User: The target is an HxlR family transcriptional regulator from Prosthecobacter: MTENRIQCDVEELLRVIAGRWKVVLIRELETGPRRHGQLLRSLTGITQKMLTQRLRELEADGLIQHRDVLEGKVRHVEYSLTEWGVSVKEVVMHLHHWAVAHHENLAGRKRLPLKEMMH

The starting minibinder is: MLSEKQRKEAKLLLIAIVDEGMEEAPESNFEVLKELVGEGSAEEMLEILEEVEKEYKEDEEVEKVIEAIKKLIKELQ

The predicted pose of the binder on its target:
């Protein structure tokens, strides 16, 4: 019996994955655990402060987890996707493929005035 | 001076502290730093820290942590 499922509707899911670097971090962790420094070096343009904040947000939403690893006397942290994070990553990949397939429509589309749409 | 094993440990340690920052890094890592400075030399630890610094892009928070570690190593000297 599963008692502690994360439940997200579409609006909640969009909130969880929105924000610079979140989708990129989810994808970077696809192939296995990463240390903070490995992520910092692989993500061009991210600052240490931003990386730390995004990792905290992803962990608070249950998409990633950390593990303390002891190597000799040194303690460091590895991050990895949770089972929930893997399922969210699959959704992200579908969105990516759809967006690529519809690039011309997205790139050239003019937005309707937001004011008119709301009333 | 530091053995080859201790030099690898020192590099891993300094990376871990820089990655997490002075406030987030675990106290046990700072205790390891004190031990390594005591068994080697401050000059040797500062040399290793410079090598670690080269692995990071220019970043204000990284620079602050590097400077704090340098100060700590010199104080332990």
């Amino acid at each position: 019996m599963t008692e502690n499922r994360i439940q997200c509707d579409v609006e909640e899911l969009l909130r969880v994955i929105a924000g610079r670097w979140k989708v990129v971090l989810i994808r970077e962790l696809e192939t296995g655990p990463r240390r903070h420094g490995q992520l910092l070096r692989s993500l061009t343009g991210i600052t240490q402060k931003m990386l730390t904040q995004r990792l905290r947000e992803l962990e608070a939403d249950g998409l990633i987890q950390h593990r303390d690893v002891l190597e000799g006397k040194v303690r460091h942290v590895e991050y990895s996707l949770t089972e929930w994070g893997v399922s969210v990553k699959e959704v992200v990949m579908h969105l990516h493929h759809w967006a690529v397939a519809h690039h011309e429509n997205l790139a050239g589309r003019k937005r309707l005035p937001l004011k008119e749409m709301m009333h | 001076m530091l053995s080859e094993k201790q030099r690898k440990e020192a590099k891993l340690l300094l990376i871990a502290i820089v990655d997490e920052g002075m406030e987030e890094a675990p106290e046990s890592n700072f205790e390891v730093l004190k031990e390594l400075v005591g068994e080697g030399s401050a000059e040797e630890m500062l040399e290793i820290l410079e090598e670690v610094e080269k692995e990071y892009k220019e970043d204000e928070e990284v620079e602050k942590v590097i400077e704090a570690i340098k100060k700590l190593i010199k104080e332990l000297q």

Where does it sit?

Reply: Its first two helices meet the target's strands and loop from Glu71 to His76. Helix 1, a later loop and helix 4 also reach a mostly helical patch around target His36, Gly37, Leu40 and Gln48. All structures and outcomes here are predictions, untested by experiment.

User: What does K57P do?

Reply: It ranks higher than the start and becomes the running best. Binder Lys57, in the loop before helix 4, only grazes the target, whereas proline rests against target Leu40, which binder Tyr56 leaves. Binder Glu20 also gains contact with target Val77. The rigid ring may steady the loop.

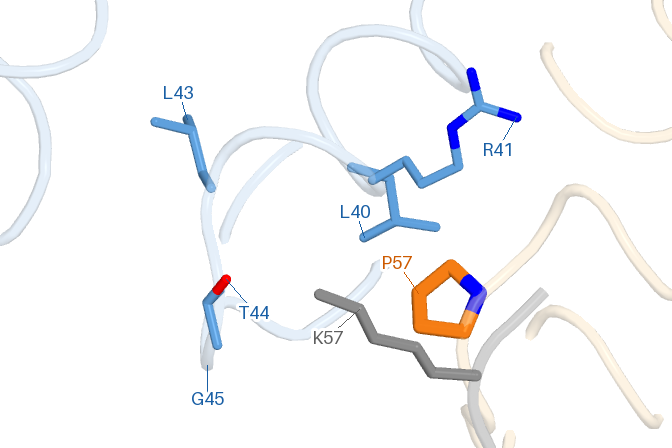
K57P near target Leu40 and Arg41, with the old side chain gray, the new one orange and target residues blue. Only one of the repeated predictions is pictured each time, with dashes for its possible hydrogen bonds; the description keeps to bonds found in a majority of the models.

User: And A16L, in helix 1?

Reply: It is predicted to be strongly damaging. Binder Ala16 lies against target His76, and leucine additionally reaches Arg35 and Val74. However, binder Leu12 loses target Val74 and binder Asp19 loses target His36, suggesting that the bulk displaces its neighbours.

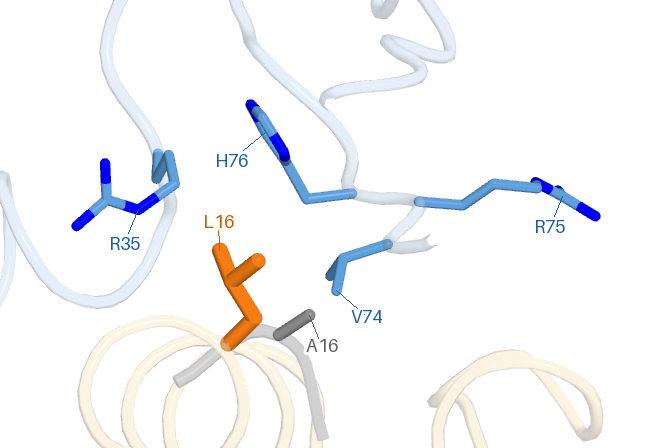
A16L beside target Arg35, Val74 and His76.

User: How about L14F/I15M?

Reply: The predicted effect is positive, and both swaps are kept. In helix 1, neither Leu14 nor Phe14 holds a target contact. Binder Ile15 brushes target Arg35, and methionine brushes Arg41 too. Such faint contacts don't explain the gain.

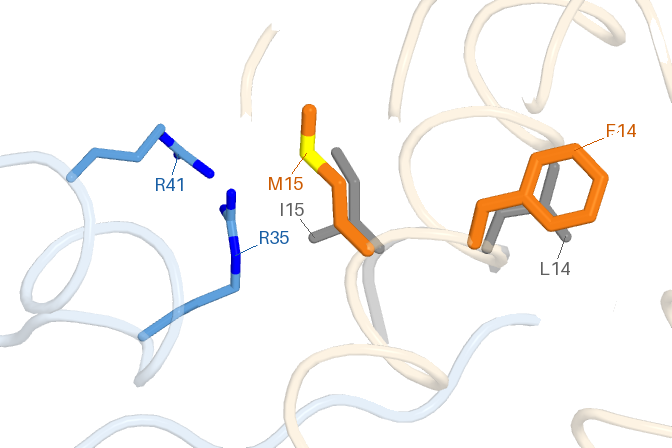
L14F/I15M with target Arg35 and Arg41.

User: What happens with K5E/K8E/V18I/V52A?

Reply: This mutant is more likely to bind, by the model, and becomes the running best. None of these positions in helices 1 and 3 steadily touches the target before or after, but binder Glu55 gains a salt bridge to target Arg41. A more negative binder may suit this basic site, though no single swap can be credited.

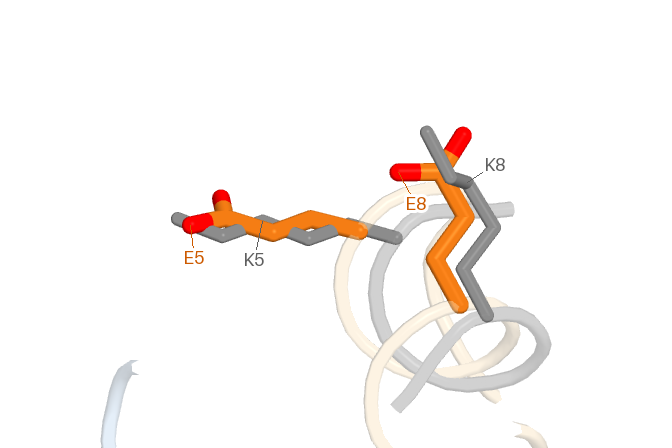
K5E/K8E, with no target residue close enough to draw.

User: And N29D/E55D?

Reply: It ranks far lower. Binder Asn29, in helix 2, hydrogen-bonds to the backbone of target Arg75; aspartate, lacking the amide donor, only skims that residue. The shorter binder Asp55 trades the salt bridge to target Arg41 for a backbone hydrogen bond. Either loss could matter.

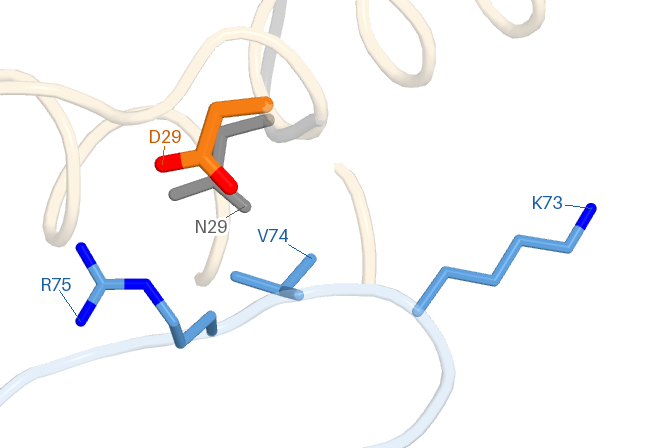
N29D beside target Val74 and Arg75.

User: What about L13M/E20W/D59N/E61N?

Reply: It is predicted to be highly deleterious, with no reliable placement on the target. In the running best, binder Leu13 and Glu20 touch target Val74 and Val77 respectively, while binder Asp59 and Glu61 engage target Gln48 and Lys49. Lost negative charge or tryptophan's bulk might be responsible.

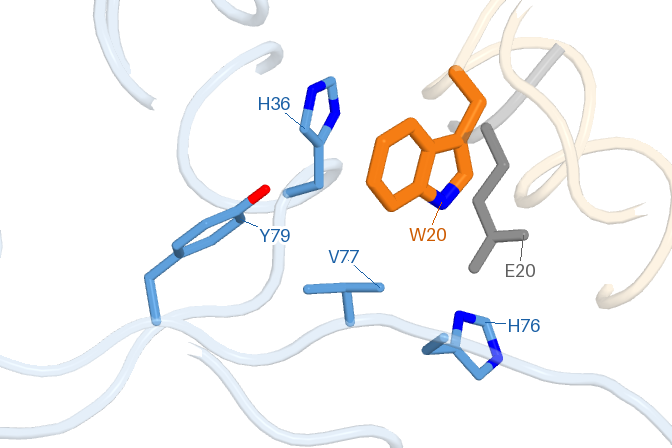
E20W among target His36, His76, Val77 and Tyr79.

User: What does the reversal F14L do?

Reply: It ranks lower, so binder Phe14 stays. This isolates a benefit from phenylalanine, although neither side chain has a lasting target contact. Perhaps the ring supports the binder's own fold.

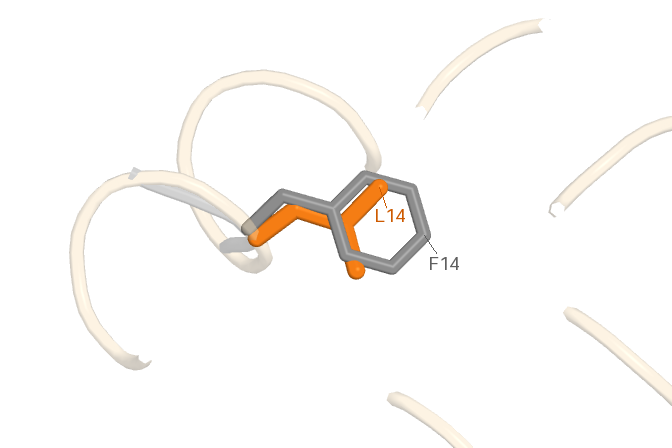
F14L, with no target residue within drawing range.

User: How does A16E/Y56T fare?

Reply: The predicted effect is strongly negative. Binder Glu16 keeps alanine's contact with target His76, adds Val74 and forms a salt bridge with Arg35, but binder Asp19 loses its own bridge to that arginine. In the binder loop, Thr56 gives up tyrosine's contact with target Gly37. The acids may compete, though either swap could be at fault.

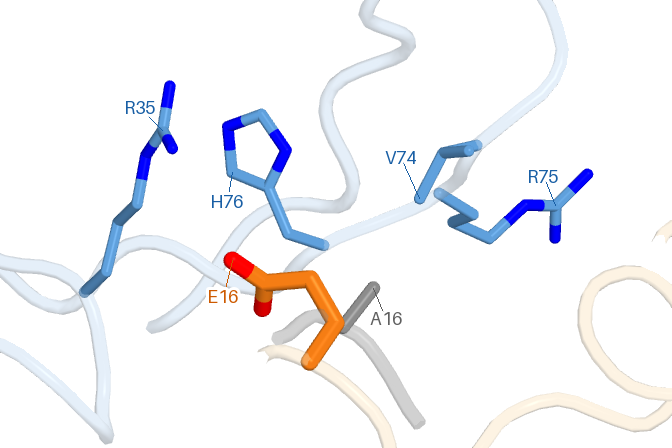
A16E near target Arg35, Val74 and His76.

User: And N29W?

Reply: This mutant is much less likely to bind, by the model, and has no dependable pose. Tryptophan is probably too large for the spot where binder Asn29 meets the backbone of target Arg75.

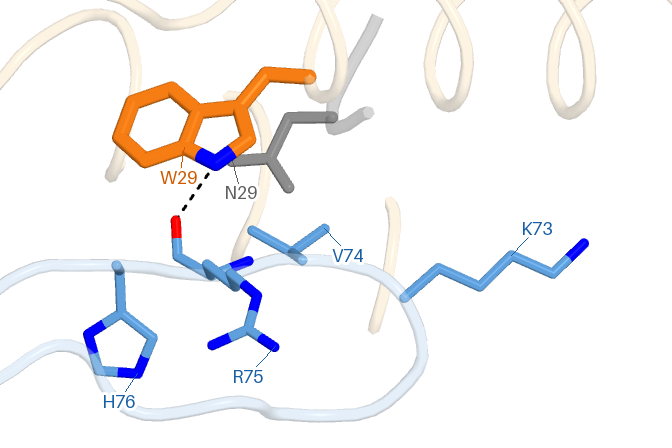
N29W alongside target Lys73 through His76.

User: What comes of L12G/A16L/N29D/E55Q?

Reply: It ranks far lower and cannot be placed with confidence. Glycine removes the binder Leu12 side chain that lies across target Glu71, Val74 and His76, and binder Gln55 lacks the charge to pair with target Arg41. A16L is already unfavourable alone, and N29D again removes the amide. Their shares can't be separated.

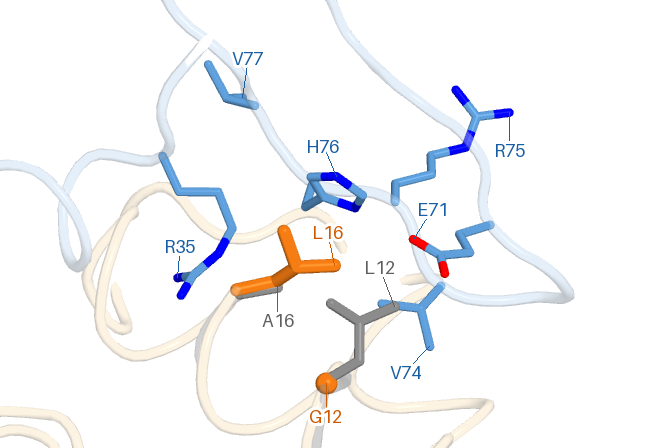
L12G/A16L laid onto the earlier design's pose, near target Glu71, Val74 and His76.

User: What about D19N?

Reply: It is predicted to be severely damaging. Like aspartate, binder Asn19 touches target His36 and hydrogen-bonds to the Gly37 backbone, but the salt bridge to target Arg35 disappears. Binder Met15 also leaves that arginine, and binder Glu61 loses its bridge to target Lys49. With shape nearly unchanged, charge is the likely cause.

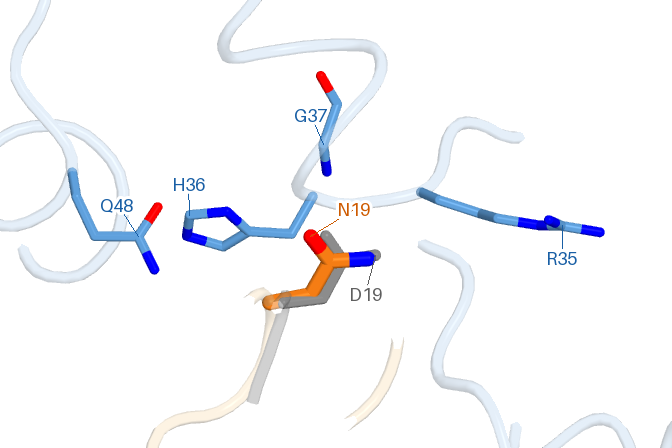
D19N beside target Arg35, His36 and Gly37.

User: And A16Q/V62A?

Reply: The predicted effect is sharply negative, leaving the pose uncertain. Glutamine may crowd target His76 where alanine fits, while trimming binder Val62 in helix 4 may cost its contact with target Gln48.

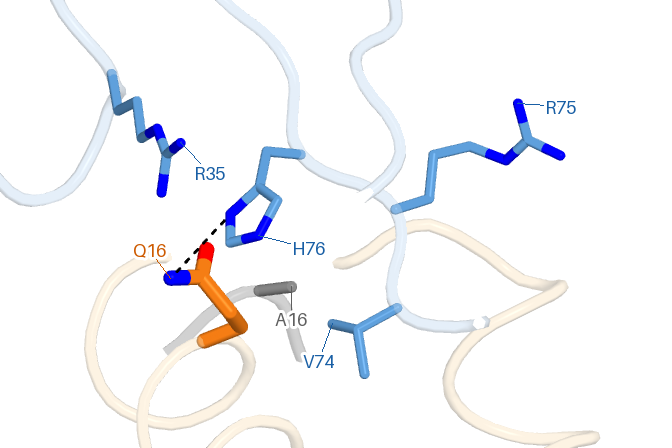
A16Q with target Arg35, Val74 and His76.

User: How does E8K/N29Y compare?

Reply: It ranks much lower. Binder position 8 has no steady contact either way. Binder Tyr29 retains the hydrogen bond to target Arg75 and leans against it, yet binder Ala16 and Val32 lose target His76 and Lys73 respectively. The ring may wedge the surfaces apart, though the charge reversal could contribute.

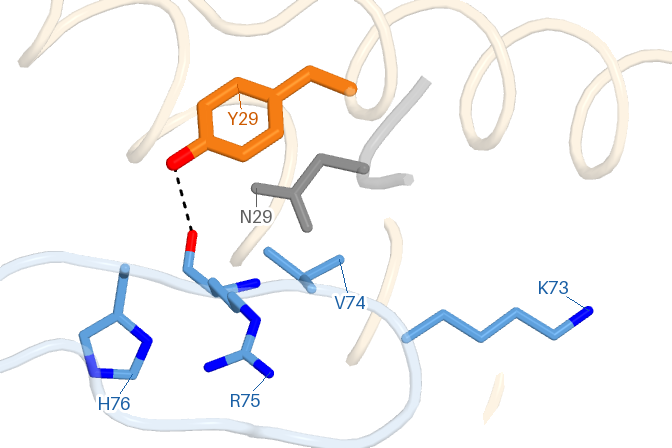
N29Y near target Lys73, Arg75 and His76.

User: What does L12A/D19F/E55Y/E61W do?

Reply: By the model, it is far less likely to bind, and no clear pose emerges. Aromatics replace the binder acids that pair with target Arg35, Arg41 and Lys49, and binder Leu12 shrinks. Lost charge pairing and altered fit plausibly combine.

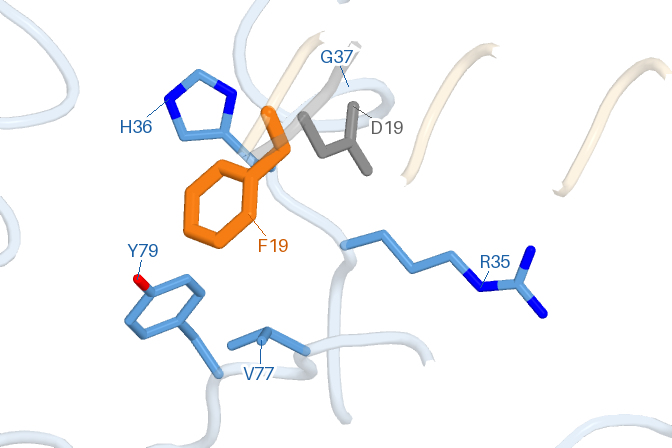
D19F among target Arg35, His36 and Gly37.

User: And L13F/D19Y/Y56H/D59Y?

Reply: This mutant is predicted to be strongly deleterious, without a trustworthy pose. It removes binder Asp19 and Asp59, which hydrogen-bond to the target backbone at Gly37 and Gln48, and alters the side chains against target Val74 and Gly37. Large rings may fit those polar spots poorly.

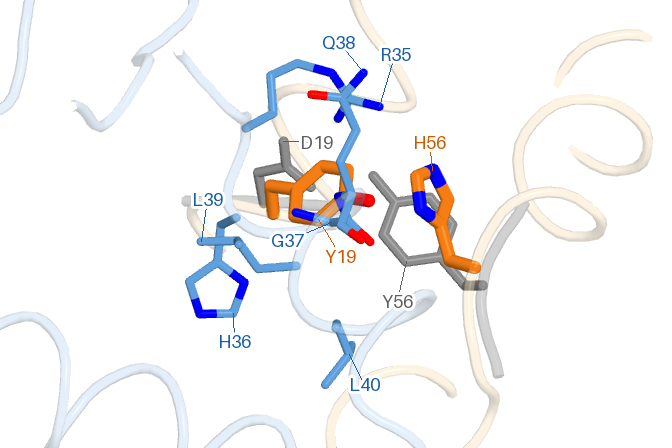
D19Y/Y56H laid onto the earlier design's pose, beside target Arg35 through Leu40.

User: What about L13E/E55A?

Reply: It ranks far lower, and its placement is unresolved. Binder Glu13 puts a charge where leucine meets the hydrophobic target Val74, and binder Ala55 cannot form a salt bridge with target Arg41. Either could explain the drop.

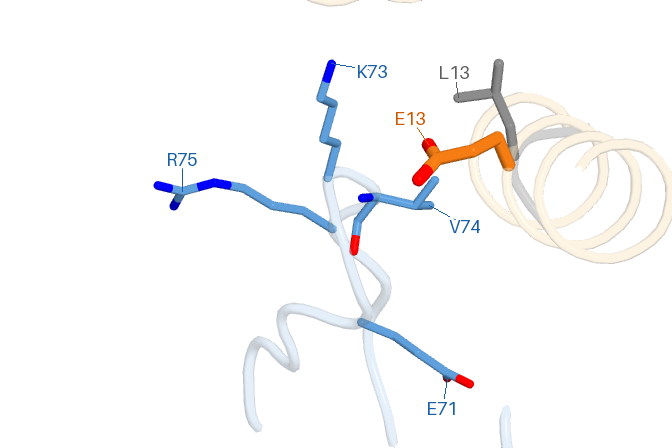
L13E laid onto the earlier design's pose, near target Lys73 and Val74.

User: Which design is best overall?

Reply: The one carrying K5E/K8E/L14F/I15M/V18I/V52A/K57P, which ranks far higher than the start: MLSEEQREEAKLLFMAIIDEGMEEAPESNFEVLKELVGEGSAEEMLEILEEAEKEYPEDEEVEKVIEAIKKLIKELQ

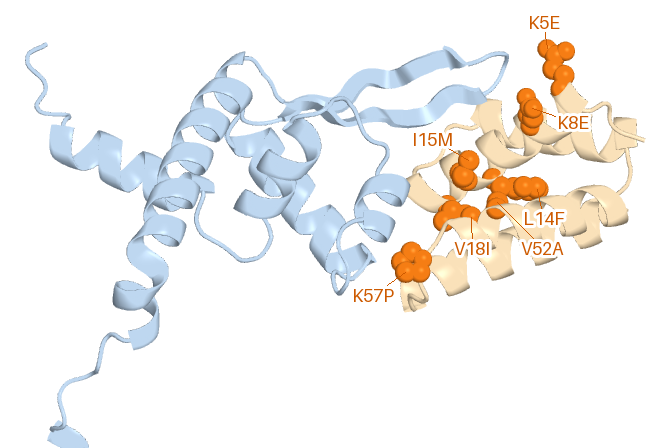
The final complex, with the target pale blue, the binder pale orange and changed side chains as orange spheres.

User: What does this target want from a binder?

Reply: The predictions favour acids facing its basic residues: binder Asp19, Glu35, Glu55 and Glu61 pair with target Arg35, Lys73, Arg41 and Lys49 respectively. The evidence is clearest for Asp19, the only one changed alone.

They also favour hydrophobic binder Leu12 and Leu13 against target Val74, a small Ala16 against target His76, and the compact amide of Asn29 at the backbone of target Arg75. Binder Pro57 suits target Leu40, binder Asp59 and Val62 meet target Gln48, and binder Phe14 helps without steady contact.

They argue against enlarging binder position 16, putting aromatics at 29 or neutralising 19. A swap that adds contacts can still lower predicted binding when its neighbours lose theirs.